Designing a nanobody against a DUF4158 domain-containing protein

Our target is a DUF4158 domain-containing protein from Actinomycetes, possibly just one domain of it: MARTIDEDELIEHWSLAGAELTLLAGKRGPTKLACALLLKFHQRHGQFPRGRTDLPDDAVEFVAKVVKVPAADLALYSWEGRTFE

Our starting binder is a nanobody of 120 residues: EVQLAESGGGLVEPGGSLRLSCAASGRTSSIFQVGWGRQAPGKQRELVATIRIDGTTNYVDSVKGRFTISRDNAKNTVYLQMNSLKPEDTAVYYCNAVYISRDDRMPESWGQGTQVTVSS

This is the structural model for those sequences.
Amino acid sequence: MARTIDEDELIEHWSLAGAELTLLAGKRGPTKLACALLLKFHQRHGQFPRGRTDLPDDAVEFVAKVVKVPAADLALYSWEGRTFE
Amino acid sequence: EVQLAESGGGLVEPGGSLRLSCAASGRTSSIFQVGWGRQAPGKQRELVATIRIDGTTNYVDSVKGRFTISRDNAKNTVYLQMNSLKPEDTAVYYCNAVYISRDDRMPESWGQGTQVTVSS
């Protein structure tokens, strides 16, 4: 079945601090959600995800609530050009 | 968008200390993480210490307790205090910044590097 992340792991690794929320405050919709996910993934893994499949569904839902953007908006974000070495 | 300049490298005996500095310029308000990477001869570059805009720090195990990253926001400068240096710490140390560009990409900037040599 689908992956499930423990609630303590979500809080520890996928919460955004006030300063991070302030950094993102001028963004909206798909961009805001995607940038939040990229930022937290990079903090944890030291690299950016290759695309949507690297982001756990539970983390996407959690971060979507935190930034107040519908999780479905992530489908509108273009992952092309996000390569980072 | 963001430019980085390192200083403070040098030659030091085992057990010694060095303090590296990294001055950031450009769109520094867009930075969400600054860090230090190092590259020893024949090895891949590795990030060893990071500090985020909320002040949260992270270290790799090999430097925990010996290295301390800190930030002076007024000067847009990040420091790496390296204590109890070992020969295996010998490397070129690079400053790293991760930021959100004007077109909402999340690029990294790396400095030119500063050599740290730990040797008898």

The site is largely helical. The target presents a hydrophobic surface of Leu23, Leu24, Cys35, Leu38, Leu39 and the loop residue Phe48, alongside polar residues such as Glu20, Lys27, His42, Gln43 and Arg82. At the outset, the binder covers it with Phe32 from CDR1, Arg52 and Ile53 from CDR2, and several CDR3 residues.

All the structures and binding outcomes here are computational predictions, not experimental measurements. Residues are numbered sequentially along each chain, not by an antibody scheme. Each variant is compared with its parent, the best design up to that point.

1. We begin in CDR3 with p.Met106Val, which ranks far higher. Methionine lies against the target's Cys35, Leu38, Leu39 and Phe48, and valine keeps all of these but Leu39. Elsewhere, the binder's Gln33 gains a hydrogen bond to target Gln43, and its Asp54 is no longer near the like charge of target Glu20. A compact, less flexible side chain may let the whole binder seat better. This variant becomes the parent.

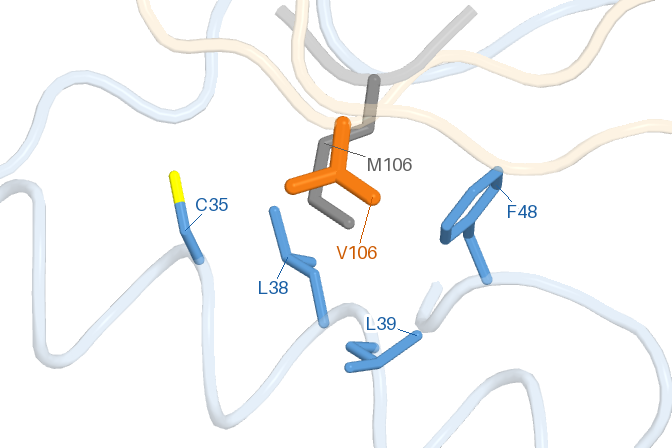
Here is p.Met106Val with target Cys35, Leu38, Leu39 and Phe48, the old side chain in gray, the new in orange and the target's residues in blue. In every panel, a dashed line is a polar contact in that particular model; the text follows the consensus of the predictions, so the two can differ.

2. In CDR1, p.Ser29Pro ranks lower. Both serine and proline only graze target Leu23, and the binder's Val106 even gains a backbone hydrogen bond to target Arg82. The contacts do not explain the drop, though proline may constrain the loop awkwardly. We keep the serine.

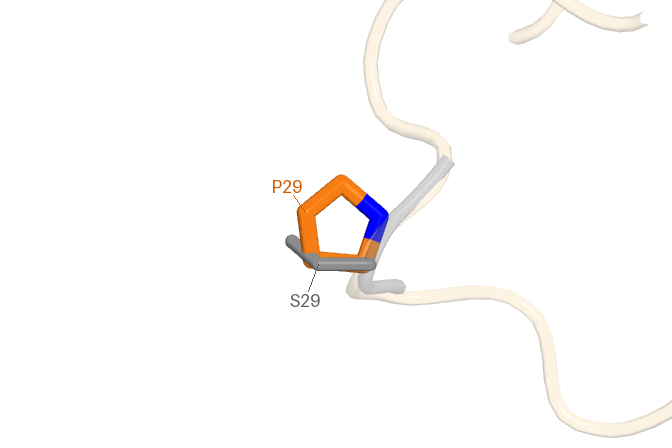
This is p.Ser29Pro, with no target residue near enough to draw.

3. The combination p.Phe32Ala/p.Asn58Lys/p.Arg102Glu/p.Pro107Ala is favored by the calculation. In CDR1, alanine keeps target Leu39 but gives up the phenylalanine's contacts with Leu23 and Leu24, which the binder's Ile100 now takes up. In CDR2, Lys58 hydrogen-bonds to the target backbone at Gln43 and Arg44, where asparagine made no lasting contact. In CDR3, position 102 stays clear of the target and position 107 still just brushes its Phe48. The lysine is a plausible contributor, but we cannot divide the credit. All four mutations pass into the new parent.

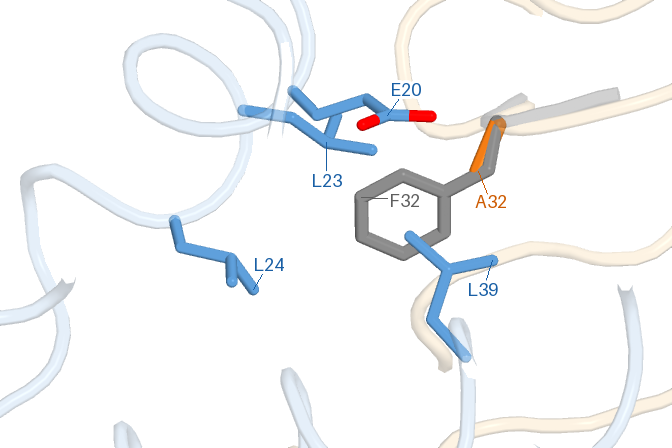
We see p.Phe32Ala beside target Glu20, Leu23, Leu24 and Leu39.

4. With p.Arg52Met/p.Val98His/p.Asp104Ile/p.Ala107Ile, the design ranks far lower. The calculation cannot place it reliably, so we can only ask what is at stake. In the parent, CDR2's Arg52 rests against target Gln43, while CDR3's Val98 touches target His42 and Asp104 forms a salt bridge with target Lys27. Isoleucine cannot make that bridge, but any of the mutations could contribute.

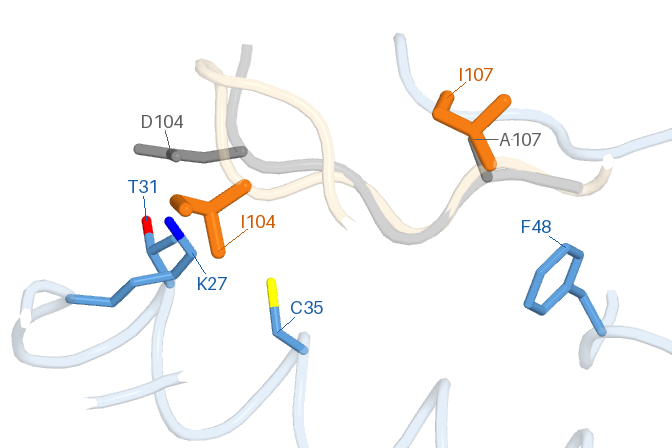
The variant is laid onto the parent's pose, showing p.Asp104Ile and p.Ala107Ile with target Lys27, Thr31, Cys35 and Phe48.

5. The calculation strongly disfavors p.Arg52Gln/p.Asp54Asn/p.Val98Ile/p.Arg105Ala. In CDR2, Gln52 and Asn54 keep the contacts with target Gln43 and Ala17. In CDR3, Ile98 adds target Phe48, while Ala105 removes a like-charge pairing with target Arg82, along with most of that contact. The binder's Ile100 also loses target Leu24. These modest shifts hardly account for so large a fall.

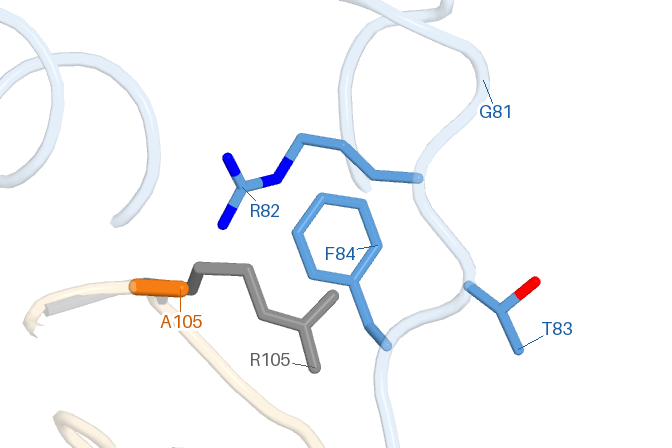
This view shows p.Arg105Ala near target Gly81, Arg82, Thr83 and Phe84.

6. A single CDR2 mutation, p.Arg52Asn, ranks level with the parent. Arginine lies along target Gln43, close to the positive Lys40, whereas asparagine hydrogen-bonds to target Glu20. The binder's Lys58 loses its bond to target Arg44, and its Ile100 trades target Leu24 for Cys35 and Leu39. Gains and losses seem to cancel, and the arginine stays.

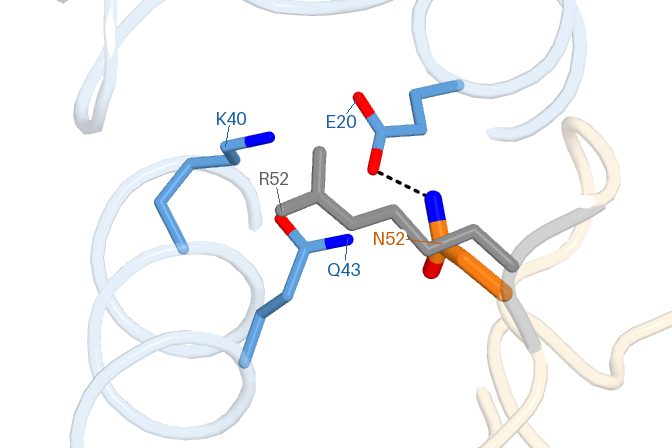
Target Glu20, Lys40 and Gln43 are drawn around p.Arg52Asn.

7. Taken alone, p.Asp104Ile in CDR3 ranks lower. Isoleucine still lies against target Lys27 and Thr31, but the salt bridge to the lysine is gone. Since nothing else changes among the contacts, we can reasonably infer that the charge matters here.

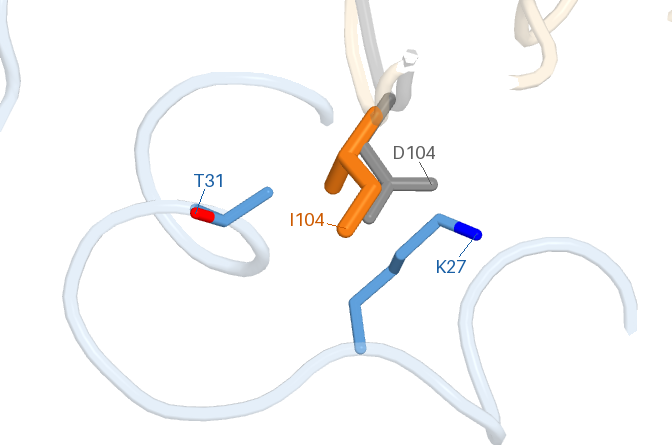
Here p.Asp104Ile appears with target Lys27 and Thr31.

8. At the same position, p.Asp104Trp is disfavored. The large ring reaches target Leu24, Gly26 and Lys27, giving up Thr31 and the salt bridge. Extra hydrophobic surface apparently cannot replace the charge pair, so we retain the aspartate.

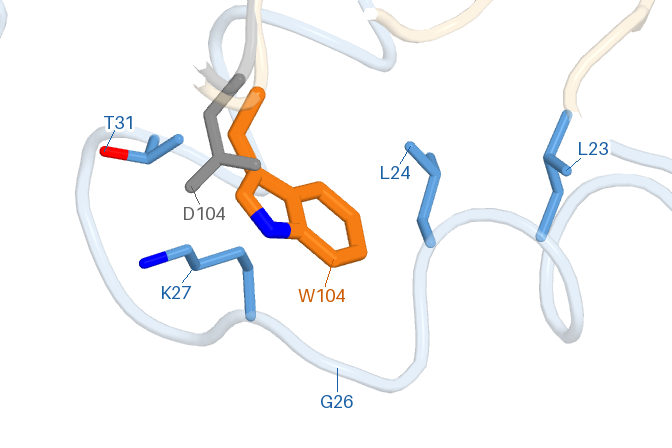
We see p.Asp104Trp with target Leu23, Leu24, Gly26, Lys27 and Thr31.

9. For p.Val106Pro in CDR3, the ranking is essentially unchanged. Proline meets the same target residues as valine, namely Cys35, Leu38 and Phe48, while the binder's Ile100 shifts from target Leu24 toward Cys35 and Leu39. Both side chains are small and nonpolar, which seems to be what this spot needs. Valine remains in the parent.

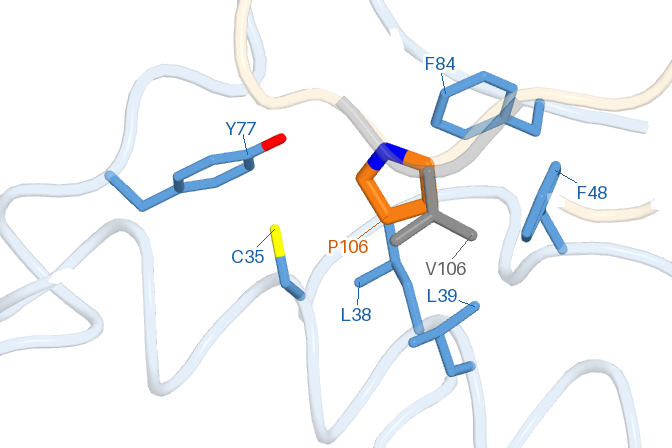
This is p.Val106Pro among target Cys35, Leu38, Leu39, Phe48, Tyr77 and Phe84.

10. Next is p.Ala32Leu/p.Arg52Thr/p.Val98Met/p.Val106Leu, which ranks far lower. Leu32 adds target Glu20 and Leu23, Met98 adds target Leu39 and Phe48, and Leu106 exchanges target Cys35 for Leu39. In CDR2, however, Thr52 only skims the target, Ile53 loses target Leu23 and Lys58 loses target Arg44. Three larger side chains converging on Leu39 may crowd the interface, although none is tested alone.

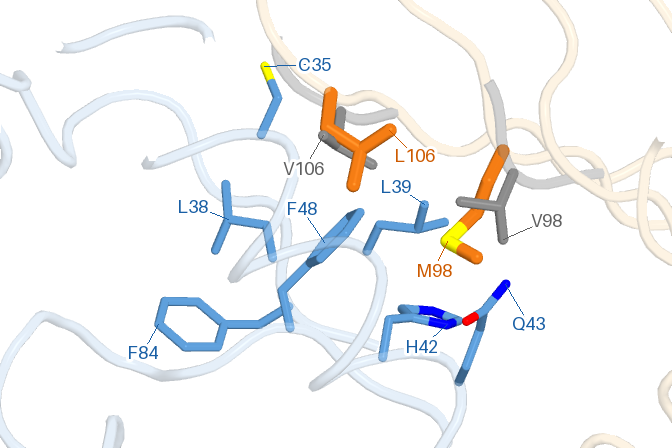
Target Cys35, Leu38, Leu39, His42, Gln43, Phe48 and Phe84 are shown with p.Val106Leu and p.Val98Met.

11. Back in CDR1, p.Ser30Lys makes no real difference to the ranking. Lysine, like serine, has only a glancing contact with target Leu23 and finds no charged partner. This peripheral position seems able to accommodate it, but we keep the parent.

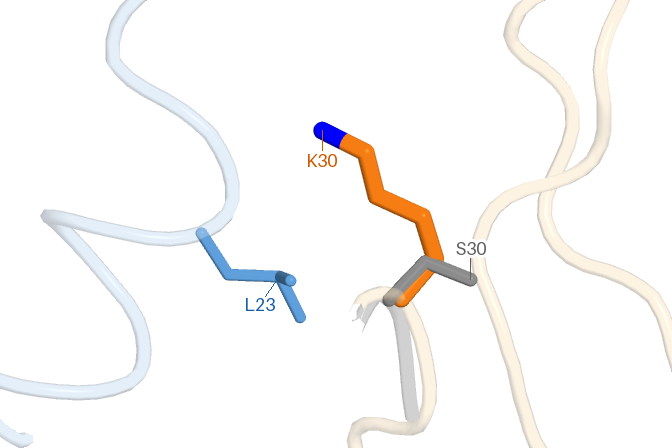
Here is p.Ser30Lys next to target Leu23.

12. The set p.Ile31Trp/p.Ala32Thr/p.Asp54Phe/p.Val98Ile is heavily disfavored. No dependable arrangement of the complex emerges. In the parent, Ile31 grazes target Leu23, while Ala32, Asp54 and Val98 meet target Leu39, Ala17 and His42 respectively. Every replacement is larger, so poor fit is plausible, but we cannot say where.

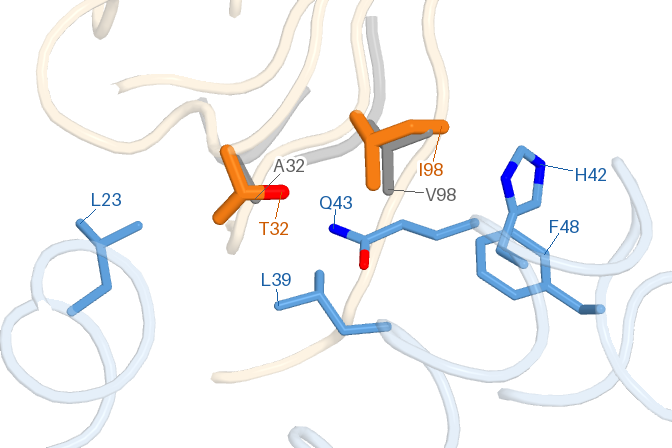
This view places p.Ala32Thr and p.Val98Ile with target Leu23, Leu39, His42, Gln43 and Phe48.

13. In CDR2, p.Arg52Ser ranks below the parent. Serine escapes the like charge of target Lys40 but scarcely reaches Glu20 or Gln43. As with asparagine, the binder loses its Lys58 bond to target Arg44 and its Ile100 contact with target Leu24. This time there is no hydrogen bond to Glu20 in return, which may explain the difference.

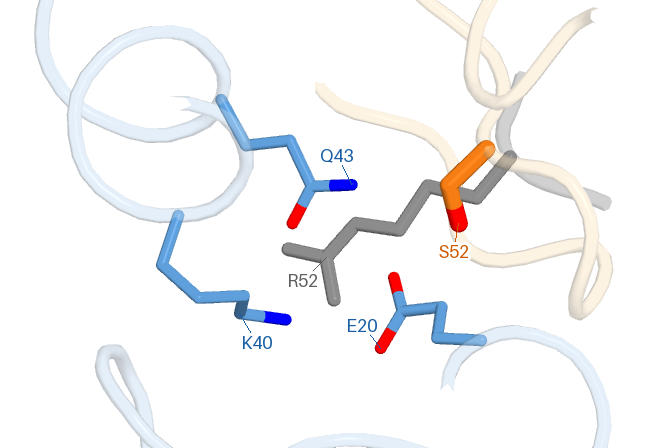
We see p.Arg52Ser with target Glu20, Lys40 and Gln43.

14. The calculation ranks p.Ser29Val/p.Ile31Leu/p.Ile53Arg/p.Asp104Leu far lower. It finds no trustworthy placement for this variant. The two CDR1 positions have little contact to lose, but CDR2's Ile53 normally lies against target Ala19, Glu20 and Leu23, a partly nonpolar patch that may not suit arginine. Leu104 also forfeits the salt bridge, a likely part of the cost given the single mutations there.

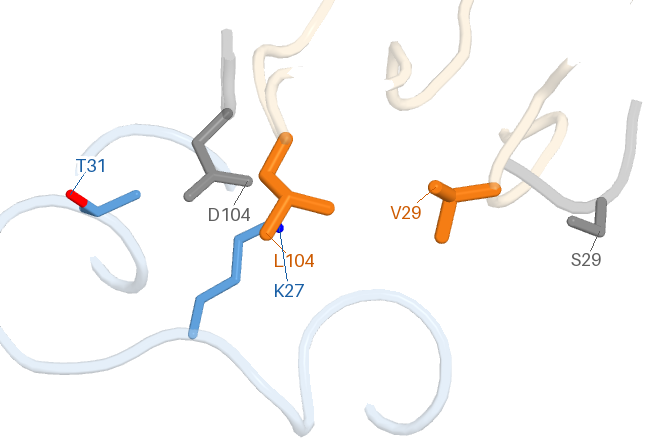
With the variant laid onto the parent's pose, p.Asp104Leu and p.Ser29Val appear with target Lys27 and Thr31.

15. In CDR3, p.Val106Trp ranks lower. Tryptophan keeps valine's partners, adds target Leu39 and hydrogen-bonds to the backbone of target Cys35. Meanwhile the binder's Ile100 loses target Leu24, and the contacts of positions 104 and 105 rearrange. Together with methionine, valine and proline, this suggests that compactness matters more here than additional contacts.

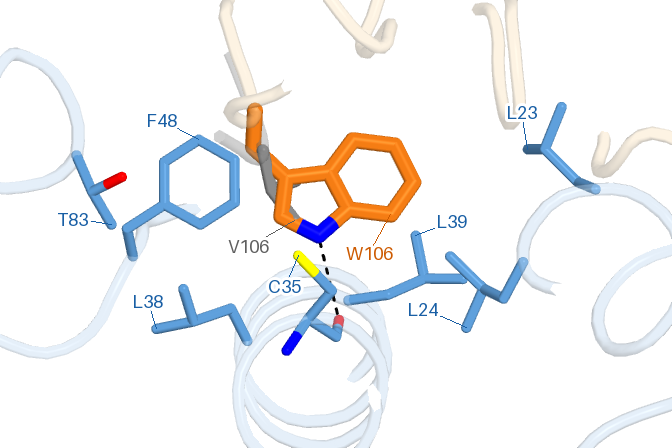
This is p.Val106Trp with target Leu23, Leu24, Cys35, Leu38, Leu39, Phe48 and Thr83.

16. Another CDR3 mutation, p.Ile100Lys, is strongly disfavored. The parent's isoleucine nestles against target Leu23, Leu24 and Lys27, whereas the lysine variant cannot be placed with confidence. A positive charge beside two leucines and another lysine is probably a poor match, and here a single mutation is responsible.

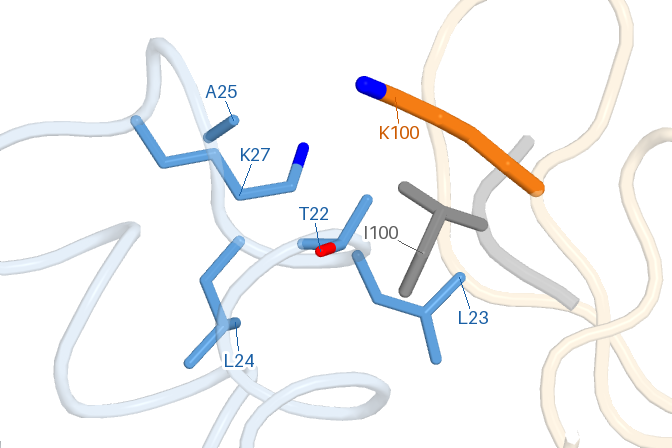
Target Thr22, Leu23, Leu24, Ala25 and Lys27 are drawn with p.Ile100Lys.

17. With p.Ala32Leu/p.Arg52Gln/p.Ile100Tyr/p.Val106Met, the design falls far below the parent. Leu32 again adds target Glu20 and Leu23, Gln52 holds target Gln43, Tyr100 trades target Leu23 for Cys35, and Met106 regains target Leu39. The binder's Ile53 loses target Leu23, and its Lys58 loses its bonds to the target backbone. Added bulk may be displacing CDR2, and methionine at 106 has already ranked far below valine.

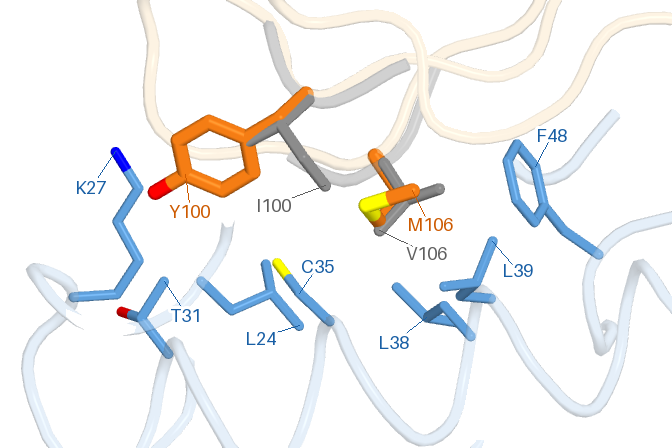
Here p.Val106Met and p.Ile100Tyr appear with target Leu24, Lys27, Thr31, Cys35, Leu38, Leu39 and Phe48.

18. The calculation disfavors p.Arg52Pro in CDR2. Proline still touches target Gln43, but its side chain cannot hydrogen-bond. The binder's Asp54 now sits near the like charge of target Glu20, and its Lys58 loses target Arg44. As with serine, these losses seem to go uncompensated.

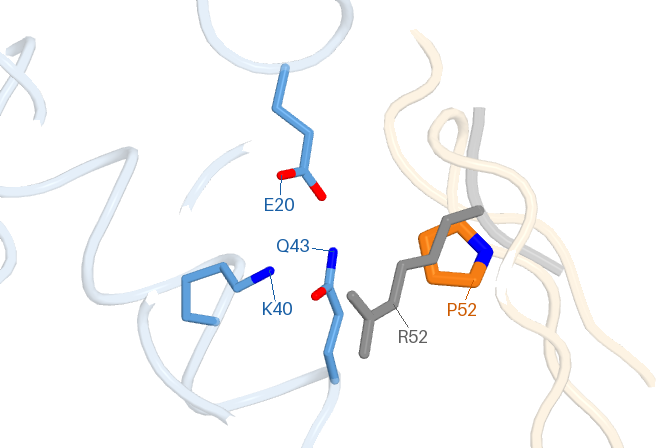
We see p.Arg52Pro beside target Glu20, Lys40 and Gln43.

19. In CDR1, p.Ser29Ile ranks lower. Serine grazes target Leu23, while isoleucine makes no lasting contact. The binder's Arg52 gains a salt bridge to target Glu20, but its Ala32 loses target Leu39 and its Ile53 loses Glu20 and Leu23. The effect is presumably indirect, through the shape or seating of the loop.

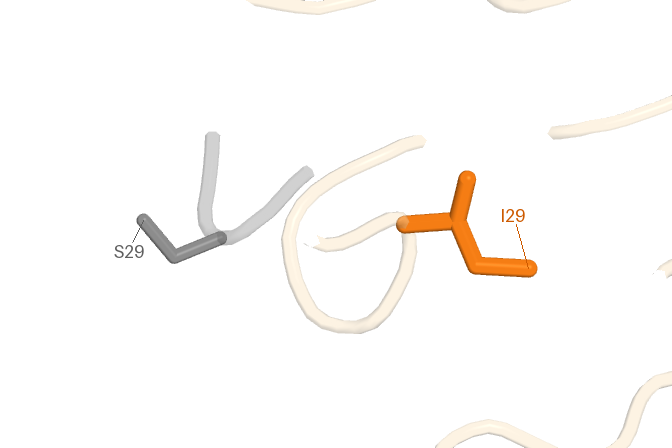
The old binder is laid onto the new pose for p.Ser29Ile, with no target residue close enough to draw.

The best design overall is variant 3, carrying p.Phe32Ala/p.Asn58Lys/p.Arg102Glu/p.Met106Val/p.Pro107Ala. It ranks far higher than the start, and its interface is predicted with confidence.

Its sequence is: EVQLAESGGGLVEPGGSLRLSCAASGRTSSIAQVGWGRQAPGKQRELVATIRIDGTTKYVDSVKGRFTISRDNAKNTVYLQMNSLKPEDTAVYYCNAVYISEDDRVAESWGQGTQVTVSS

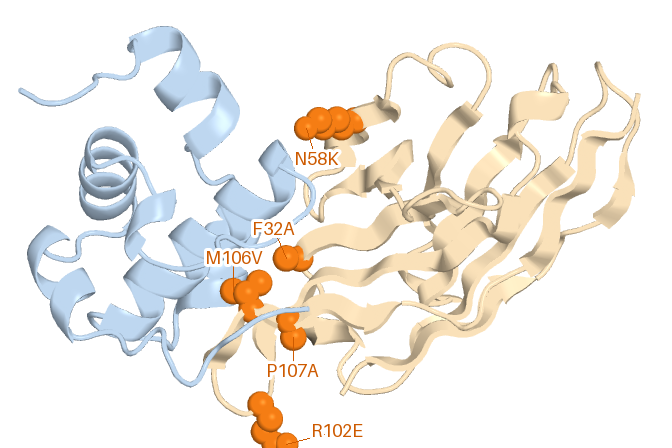
The whole final complex shows the target in pale blue and the binder in pale orange, with side chains that differ from the start as orange spheres.

So what does this target want? In CDR3, the predictions favor a compact nonpolar residue at 106, valine or proline, against target Cys35, Leu38 and Phe48. They favor isoleucine at 100 beside target Leu23 and Leu24, and aspartate at 104 to pair with target Lys27. The binder's Val98 and Glu108 meet target His42, though neither is tested alone.

In CDR2, the favored design has Ile53 against target Ala19, Glu20 and Leu23, and arginine at 52, where asparagine does about as well. Lys58 reaches the target backbone at Gln43 and Arg44, and CDR1's small Ala32 touches target Leu39, but the evidence for these two comes only from combined mutations.

The predictions argue against lysine at binder position 100, hydrophobic replacements at 104, long or bulky residues at 106, serine or proline at 52, and proline or isoleucine at 29. Above all, they favor a close fit with a well-placed charge pair over larger side chains that simply touch more of the target.